The starting design was a 66-residue minibinder with four strands, set against an outer membrane protein beta-barrel domain-containing protein from Photobacterium leiognathi. All structures and binding effects described here were model predictions, not experimental findings.

Target sequence: MKFLLIIFIALFSLQSKANTTEISLGIGVSNFKNDIEEYRHDSNRAGLVVDFNYYPIKDDLTYGEINFGVGLGFINFGKYKGSLLIEDKLVTDELKESLVTPGLGFSALLATKYEYNDTFLEVSIGTLYWSYNVDIGNDVYNSRGNSAIYSAEIGHVIYDHFSLSLSAHTSKYKKNRSSLYSINLTYYFL

Starting design: EYLIIIIQFYYFEDDDDGNDDYKIVVEVYAYVFDDGKVTIHVVYIDVVINDDDDIFVVIDIKKYKN

Co-folded model of the target and the binder:
């Protein structure tokens, strides 16, 4: 059994008009892509994402509003499970590293959210700090890294404090890409 | 008006007998101070994903006003 605890403490000013602070849980399907065909097949896994967002900047438009903010996220794309063509003397550190893709990690994001009536569209960009294990036979190769992460989300407010949305998160490391497509429930603290 | 937030992430992984189950617990304590009043939000999220990609979710949200 493995265990990890992480604590974040932050102070935000809410002196402008009703700022949006929110936490969301997304659950869905991750897809993994690799440019090295001989050593993997695409597979889909269950994955999850938890995002905390703070939008201190709001600009009213003729139609709707646009919000700018920051986010902290936790994402688990899940573990790649595919078939490999195994050849003698090809299980090297280079092969193991070539199979590494963004996995479990924490992200820091910049986000822009356009909202019209109760419908919203959000895009974000940031960096993901991840860990991934490659399991080949009895060997486990752990790798850690950071890479850009991008997200897009479309959703609708369903109650005073809740919204439902669809989102995509994607992050690429070298030639390998992890993508998570999720359905999200969001709670607004204000 | 200001907000103090504490977010705790717990990640548990169980790989006994070749099964790769994992669990995440997120606890959020948000203290909103407005006009001498304090509103406290407590968000608890518990997600388990097993090796067969079955997903189990518990969410509990409480709001307290002083």

The binder's first strand ran antiparallel to the target's N-terminal segment, joined by backbone hydrogen bonds from target Lys2 to Leu14. Its other strands laid mostly hydrophobic side chains against target residues such as Leu25, Leu48, Phe74, Tyr187 and Phe189. Binder Asp20, Asp51 and Asp53 formed salt bridges in a basic region made up of target Arg45, Lys79 and Lys81. Every swap was made in the binder and judged against the current lead, the best design up to that point.

In the first trial, L3M+F12Y yielded a binder predicted to hold the target more tightly. On the first strand, binder Leu3 had packed against target Phe12, Leu14 and Thr21. The longer, more flexible methionine kept Thr21 and the backbone bond to Phe12, and traded the other packing for target Phe189. Binder Tyr12 rested on target Phe3, as the phenylalanine had. Neither swap could be credited alone, and both were carried forward.

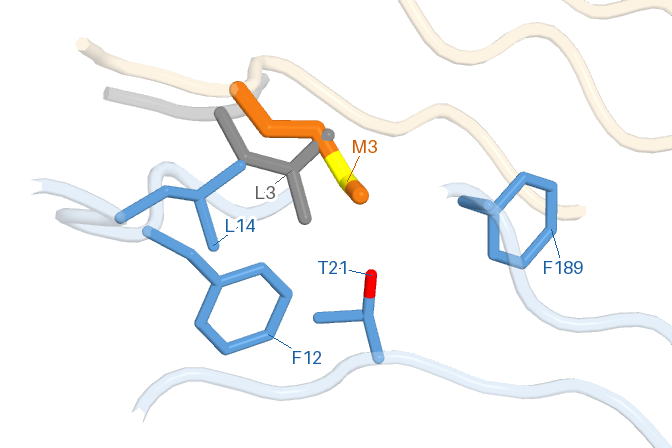
L3M near target Phe12, Leu14, Thr21 and Phe189, with the old side chain gray, the new one orange and target residues blue. The close-ups each come from a single predicted structure, whose polar contacts are dashed; the text counts only contacts that most of the models share.

From what the model said, E13P likely diminished binding. Binder Glu13, at the end of the first strand, had packed on target Lys2 and shared a backbone hydrogen bond with it, whereas proline touched only target Met1. Proline has no amide hydrogen to donate, so it probably cut the strand pairing short. The swap was dropped.

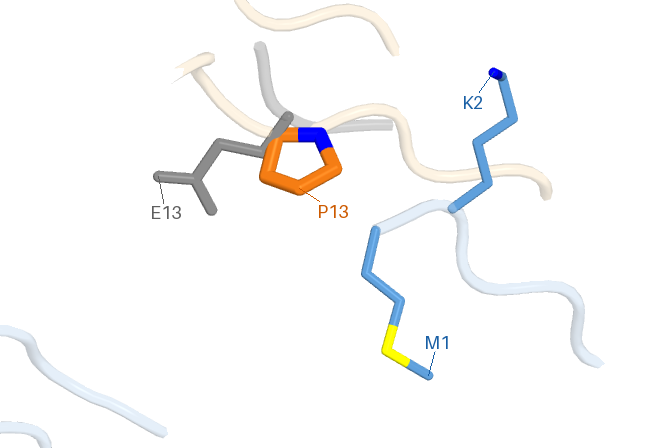
E13P with target Met1 and Lys2.

As far as predicted binding went, I49Y was highly detrimental. Binder Ile49, on the third strand, had lain across target Ala46, Gly47 and Leu48. Tyrosine kept only Leu48 and formed a hydrogen bond to target Asn76, which lost its contact with binder Tyr22. The new bond apparently did not make up for the close fit of a branched aliphatic side chain, and Ile49 stayed.

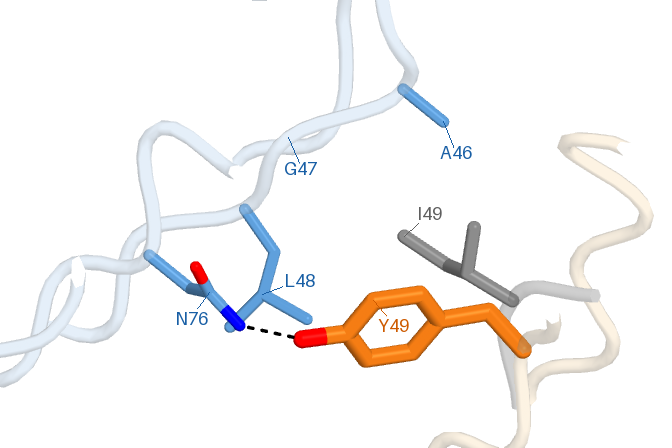
I49Y with target Ala46, Gly47, Leu48 and Asn76.

Grafting D20E onto the current lead left its modelled grip about the same. In the lead, binder Asp20 reached from a loop to form a salt bridge with target Lys81, while also lying near the like-charged target Asp135. Glutamate lost the bridge and remained near Asp135, suggesting that this ion pair added little overall. The swap was not kept.

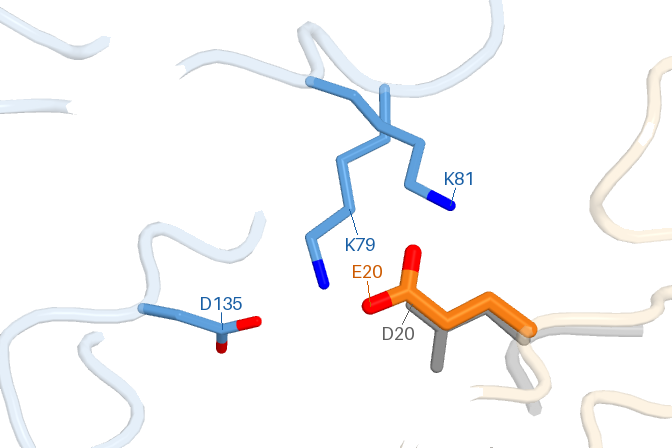
D20E with target Lys79, Lys81 and Asp135.

The complex bearing V43L+D53G was likely far looser than that of the current lead. On the third strand, binder Leu43 packed against target Tyr187 and Phe189, as valine had. On the fourth, binder Asp53 had packed on target Arg45 and Ala46 and formed a salt bridge with the arginine, while glycine made no lasting contact. That loss was the more visible cause, though this trial could not separate the swaps. Both were discarded.

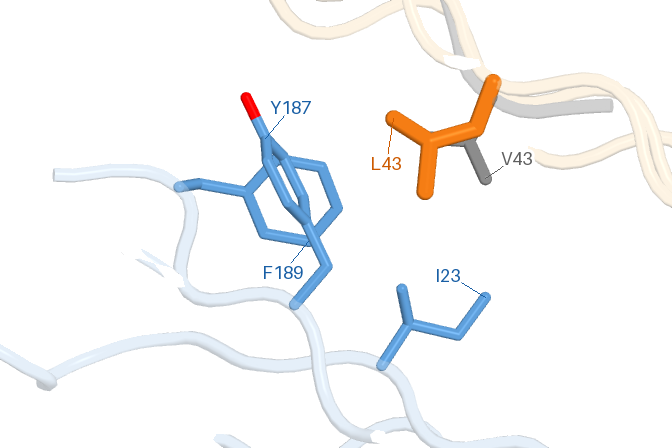
V43L with target Ile23, Tyr187 and Phe189.

The next trial, I49G, yielded a much looser binder in the prediction. Without a side chain, binder position 49 let go of target Ala46, Gly47 and Leu48, and nearby binder Tyr22 and Val47 also lost packing. Glycine tends to destabilize strands as well. Taken with the tyrosine result, this suggested that the site needed a medium-sized hydrophobic residue, and the lead kept its isoleucine.

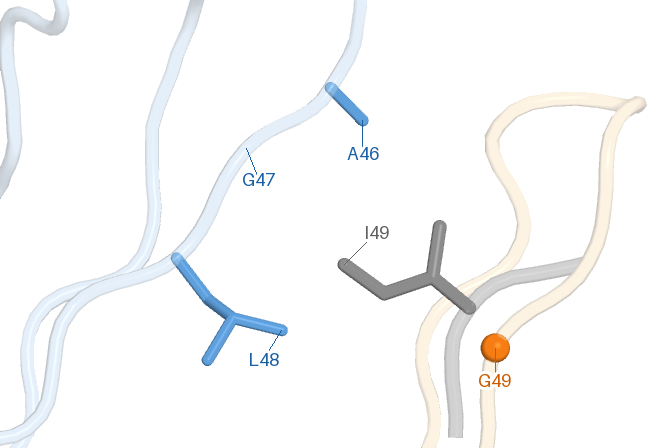
I49G with target Ala46, Gly47 and Leu48.

According to the model, A30V likely weakened binding a great deal. Binder position 30, on the second strand, touched target Phe189 with either side chain, but with valine present, binder Met3 lost both Phe189 and target Thr21. The extra methyl groups may have crowded a spot that alanine already filled. Ala30 was retained.

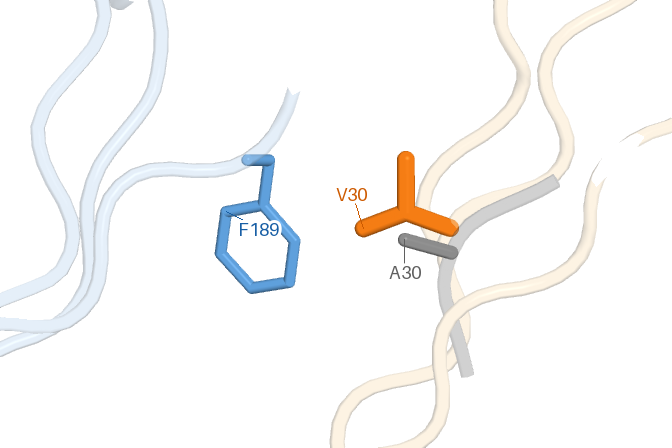
A30V with target Phe189.

For predicted binding, I7N+Y12D was severely detrimental. Binder Ile7 had packed on target Phe52 and paired its backbone with target Phe8, while binder Tyr12 had rested on target Phe3. The variant could not be placed on the target with confidence, so its contacts were unknown. Putting polar groups opposite aromatic rings, with residues that favor strands poorly, plausibly undermined the pairing. The blame could not be divided, and neither swap was kept.

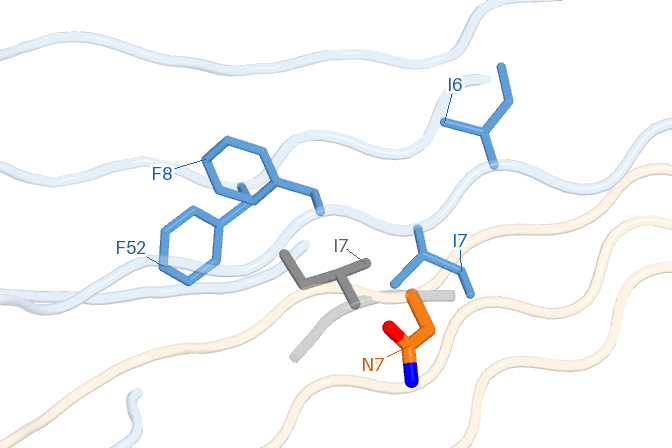
I7N with target Ile6, Ile7, Phe8 and Phe52, the variant laid onto the earlier design's pose.

Adding Y22L to the current lead loosened its computed grip. Binder Tyr22, on the second strand, had packed against target Leu48 and Asn76. Leucine reached only Asn76, and binder Ile49 lost its contact with target Ala46. A shorter side chain without a flat ring seemed to cover too little of this patch, and the swap was set aside.

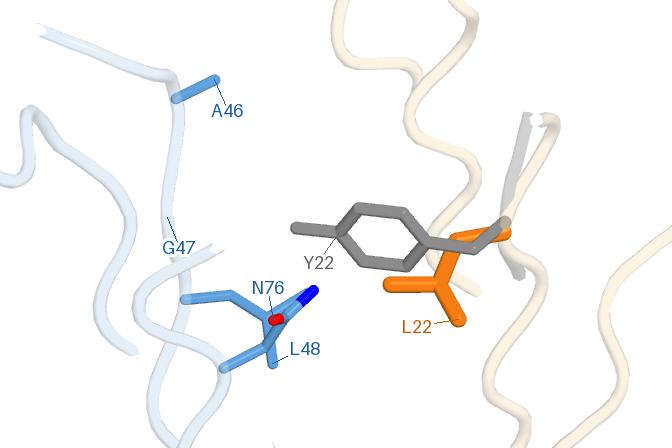
Y22L with target Ala46, Gly47, Leu48 and Asn76.

With Y22F, the complex was likely tighter than with the current lead. Binder Phe22 kept target Leu48 and Asn76 and added target Phe74 and Leu104. Removing the hydroxyl probably let the ring settle further among these hydrophobic side chains. Since leucine had fared worse, the ring itself appeared to matter as well as the nonpolar character. This design became the current lead.

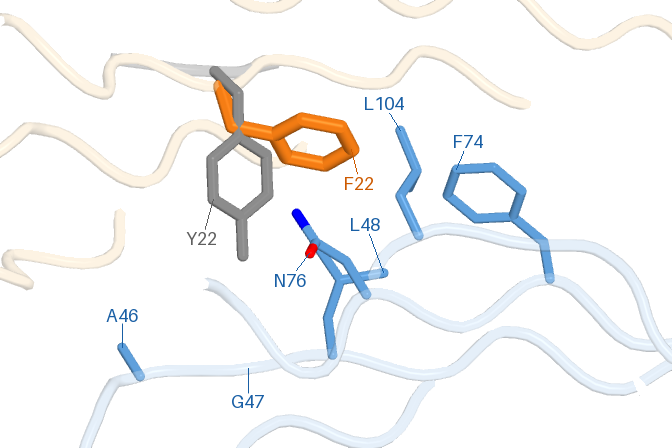
Y22F with target Ala46, Gly47, Leu48, Phe74, Asn76 and Leu104.

I55L yielded a binder expected to hold the target more loosely. On the fourth strand, binder Ile55 had touched both target Ile27 and Ala46, while leucine kept only Ile27. New contacts elsewhere did not compensate. The two residues are the same size, so the difference probably lay in shape, with isoleucine branching nearer the backbone and also suiting strands better. Ile55 stayed.

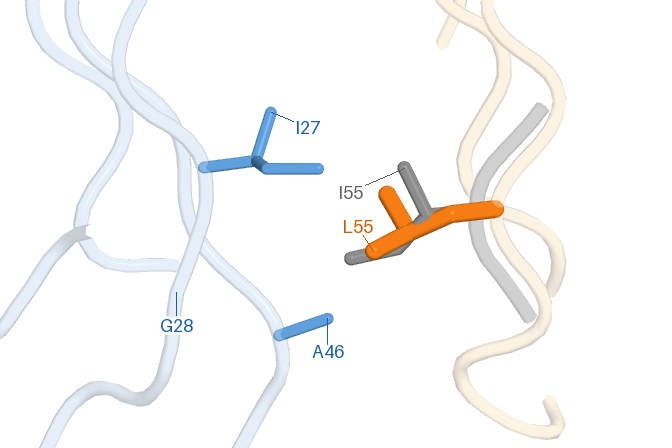
I55L with target Ile27, Gly28 and Ala46.

By the model's account, Y11H likely reduced binding. Binder Tyr11, on the first strand, had packed against target Leu4, Phe74, Leu104 and Phe106. Histidine preserved the backbone bond to Leu4 but none of the packing. Its smaller, more polar ring seemed a poor match for this hydrophobic cluster, and the swap was rejected.

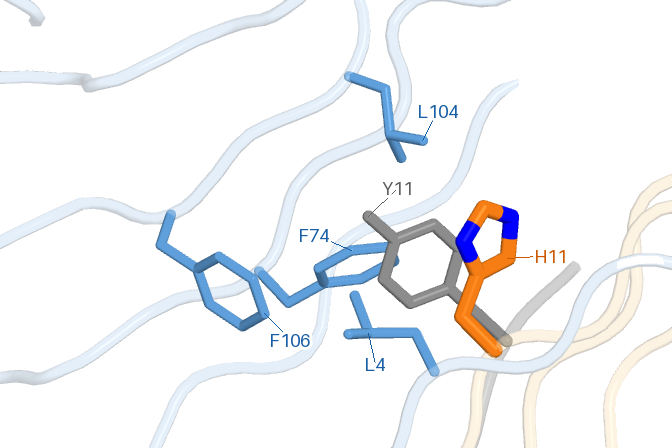
Y11H with target Leu4, Phe74, Leu104 and Phe106.

In terms of predicted binding, D53Y was strongly detrimental. Binder Tyr53 still lay against target Arg45 and gained a hydrogen bond to the backbone of target Asn44, but the salt bridge and the packing on target Ala46 were gone. A bulky neutral ring was apparently no substitute for a compact carboxylate beside the arginine. The lead kept Asp53.

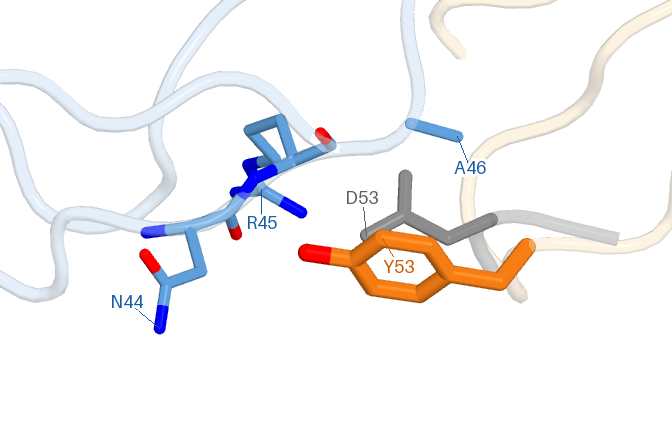
D53Y with target Asn44, Arg45 and Ala46.

Placing Y2Q on the current lead left its predicted grip essentially unchanged. Binder Tyr2, at the start of the first strand, only grazed target Phe12, Ser13 and Leu14, and glutamine did the same. With so little contact at stake, the position seemed indifferent to losing its ring. The swap was not carried forward.

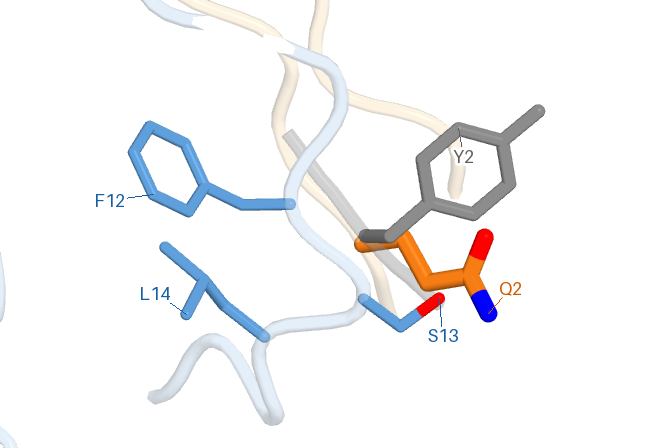
Y2Q with target Phe12, Ser13 and Leu14.

The complex carrying D53A was likely much looser than the lead's. Binder Ala53 merely brushed target Ala46 and lost target Arg45 altogether. Small and large neutral replacements had now both fared badly, which pointed to the charge pairing with Arg45 as the feature that mattered. It also made the glycine a plausible cause of the drop with V43L+D53G, without clearing the leucine. Asp53 again stayed.

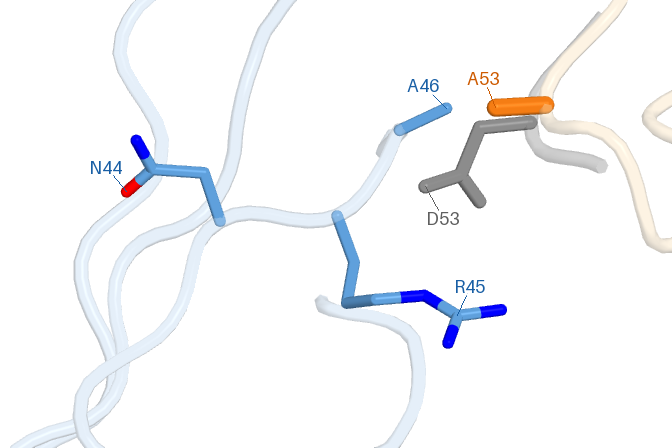
D53A with target Asn44, Arg45 and Ala46.

E1M, applied to the current lead, yielded a tighter binder in the model. Binder Glu1, at the chain's tip, had made hydrogen bonds to the backbone of target Leu14 and Ser16. Methionine lost these and made only glancing contact with target Leu14, Gln15 and Ser16, so the contacts did not explain the gain. The swap was carried forward.

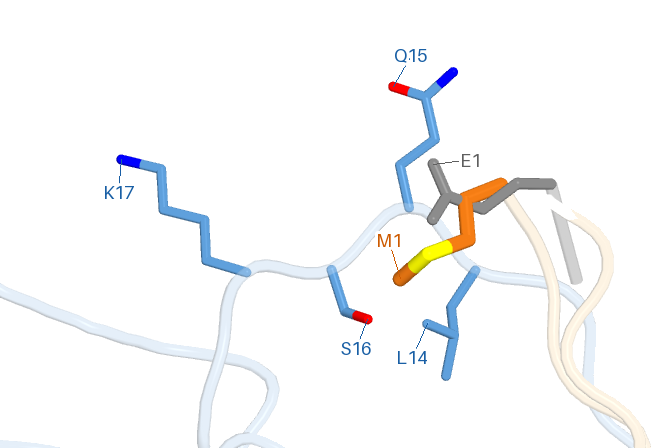
E1M with target Leu14, Gln15, Ser16 and Lys17.

From the model's results, F9D likely diminished binding sharply. Binder Phe9, midway along the first strand, had packed against target Phe8, Phe74 and Phe106. Aspartate lost that packing, its backbone bond shifted from target Ile6 to Leu5, and binder Tyr11 lost target Phe106. A charge among these rings probably disturbed both the cluster and the strand pairing, and Phe9 was kept.

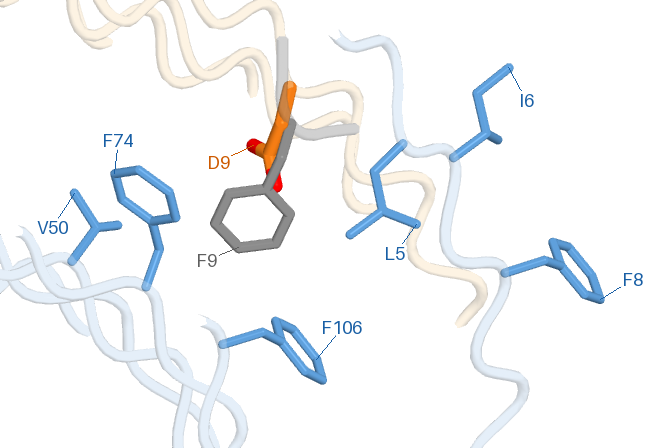
F9D with target Leu5, Ile6, Phe8, Val50, Phe74 and Phe106.

As far as computed binding went, Y2M+I4M was neutral. Binder Met2 packed on target Phe12, which tyrosine had only skimmed. Binder Met4 gave up isoleucine's packing on target Leu11 and lightly touched target Phe8 and Ile9. The gain and loss may have cancelled, or both may have been minor. Neither swap was adopted.

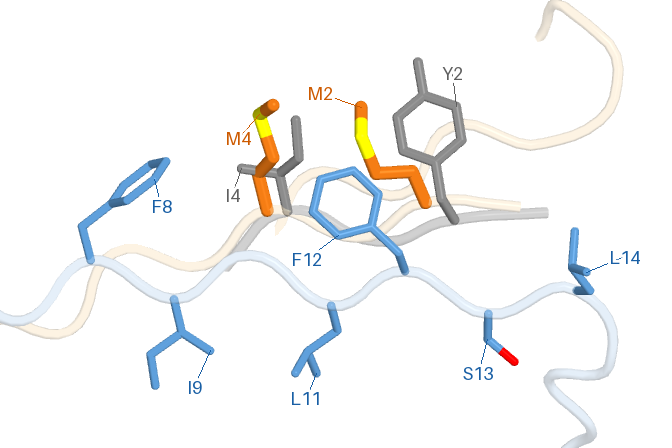
Y2M+I4M with target Phe8, Ile9, Leu11, Phe12, Ser13 and Leu14.

The best design overall carried E1M+L3M+F12Y+Y22F. It was predicted to bind far better than the starting design, and its interface was modelled with confidence.

Final design: MYMIIIIQFYYYEDDDDGNDDFKIVVEVYAYVFDDGKVTIHVVYIDVVINDDDDIFVVIDIKKYKN

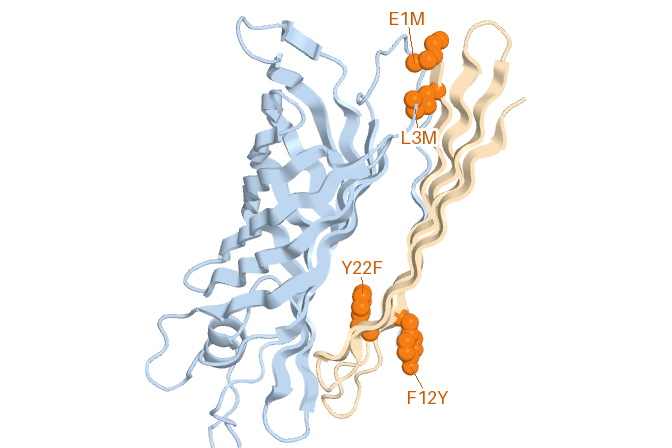
The whole final complex, with the target pale blue, the binder pale orange and the side chains that differ from the start as orange spheres.

The predictions favored a binder whose first strand paired with the target's N-terminal segment and presented hydrophobic side chains along it. Binder Ile5 and Ile7 met target Phe52, while aromatic residues at binder positions 9, 11 and 22 gathered around target Phe74, with Leu48, Leu104 and Phe106 alongside. Phenylalanine suited positions 9 and 22, and tyrosine suited position 11. The predictions also favored isoleucine at binder positions 49 and 55, beside target Ala46, a small alanine at position 30 against target Phe189, and aspartate at position 53 to pair with target Arg45.

The changes they disfavored were charged or more polar residues in the aromatic cluster, proline in the paired strand, extra bulk at positions 30 and 49, glycine at 49, and loss of the charge at 53. Binder positions 2 and 20 tolerated the swaps tried. Met1 was favored without a clear structural reason, and Met3 and Tyr12 were supported only as a pair.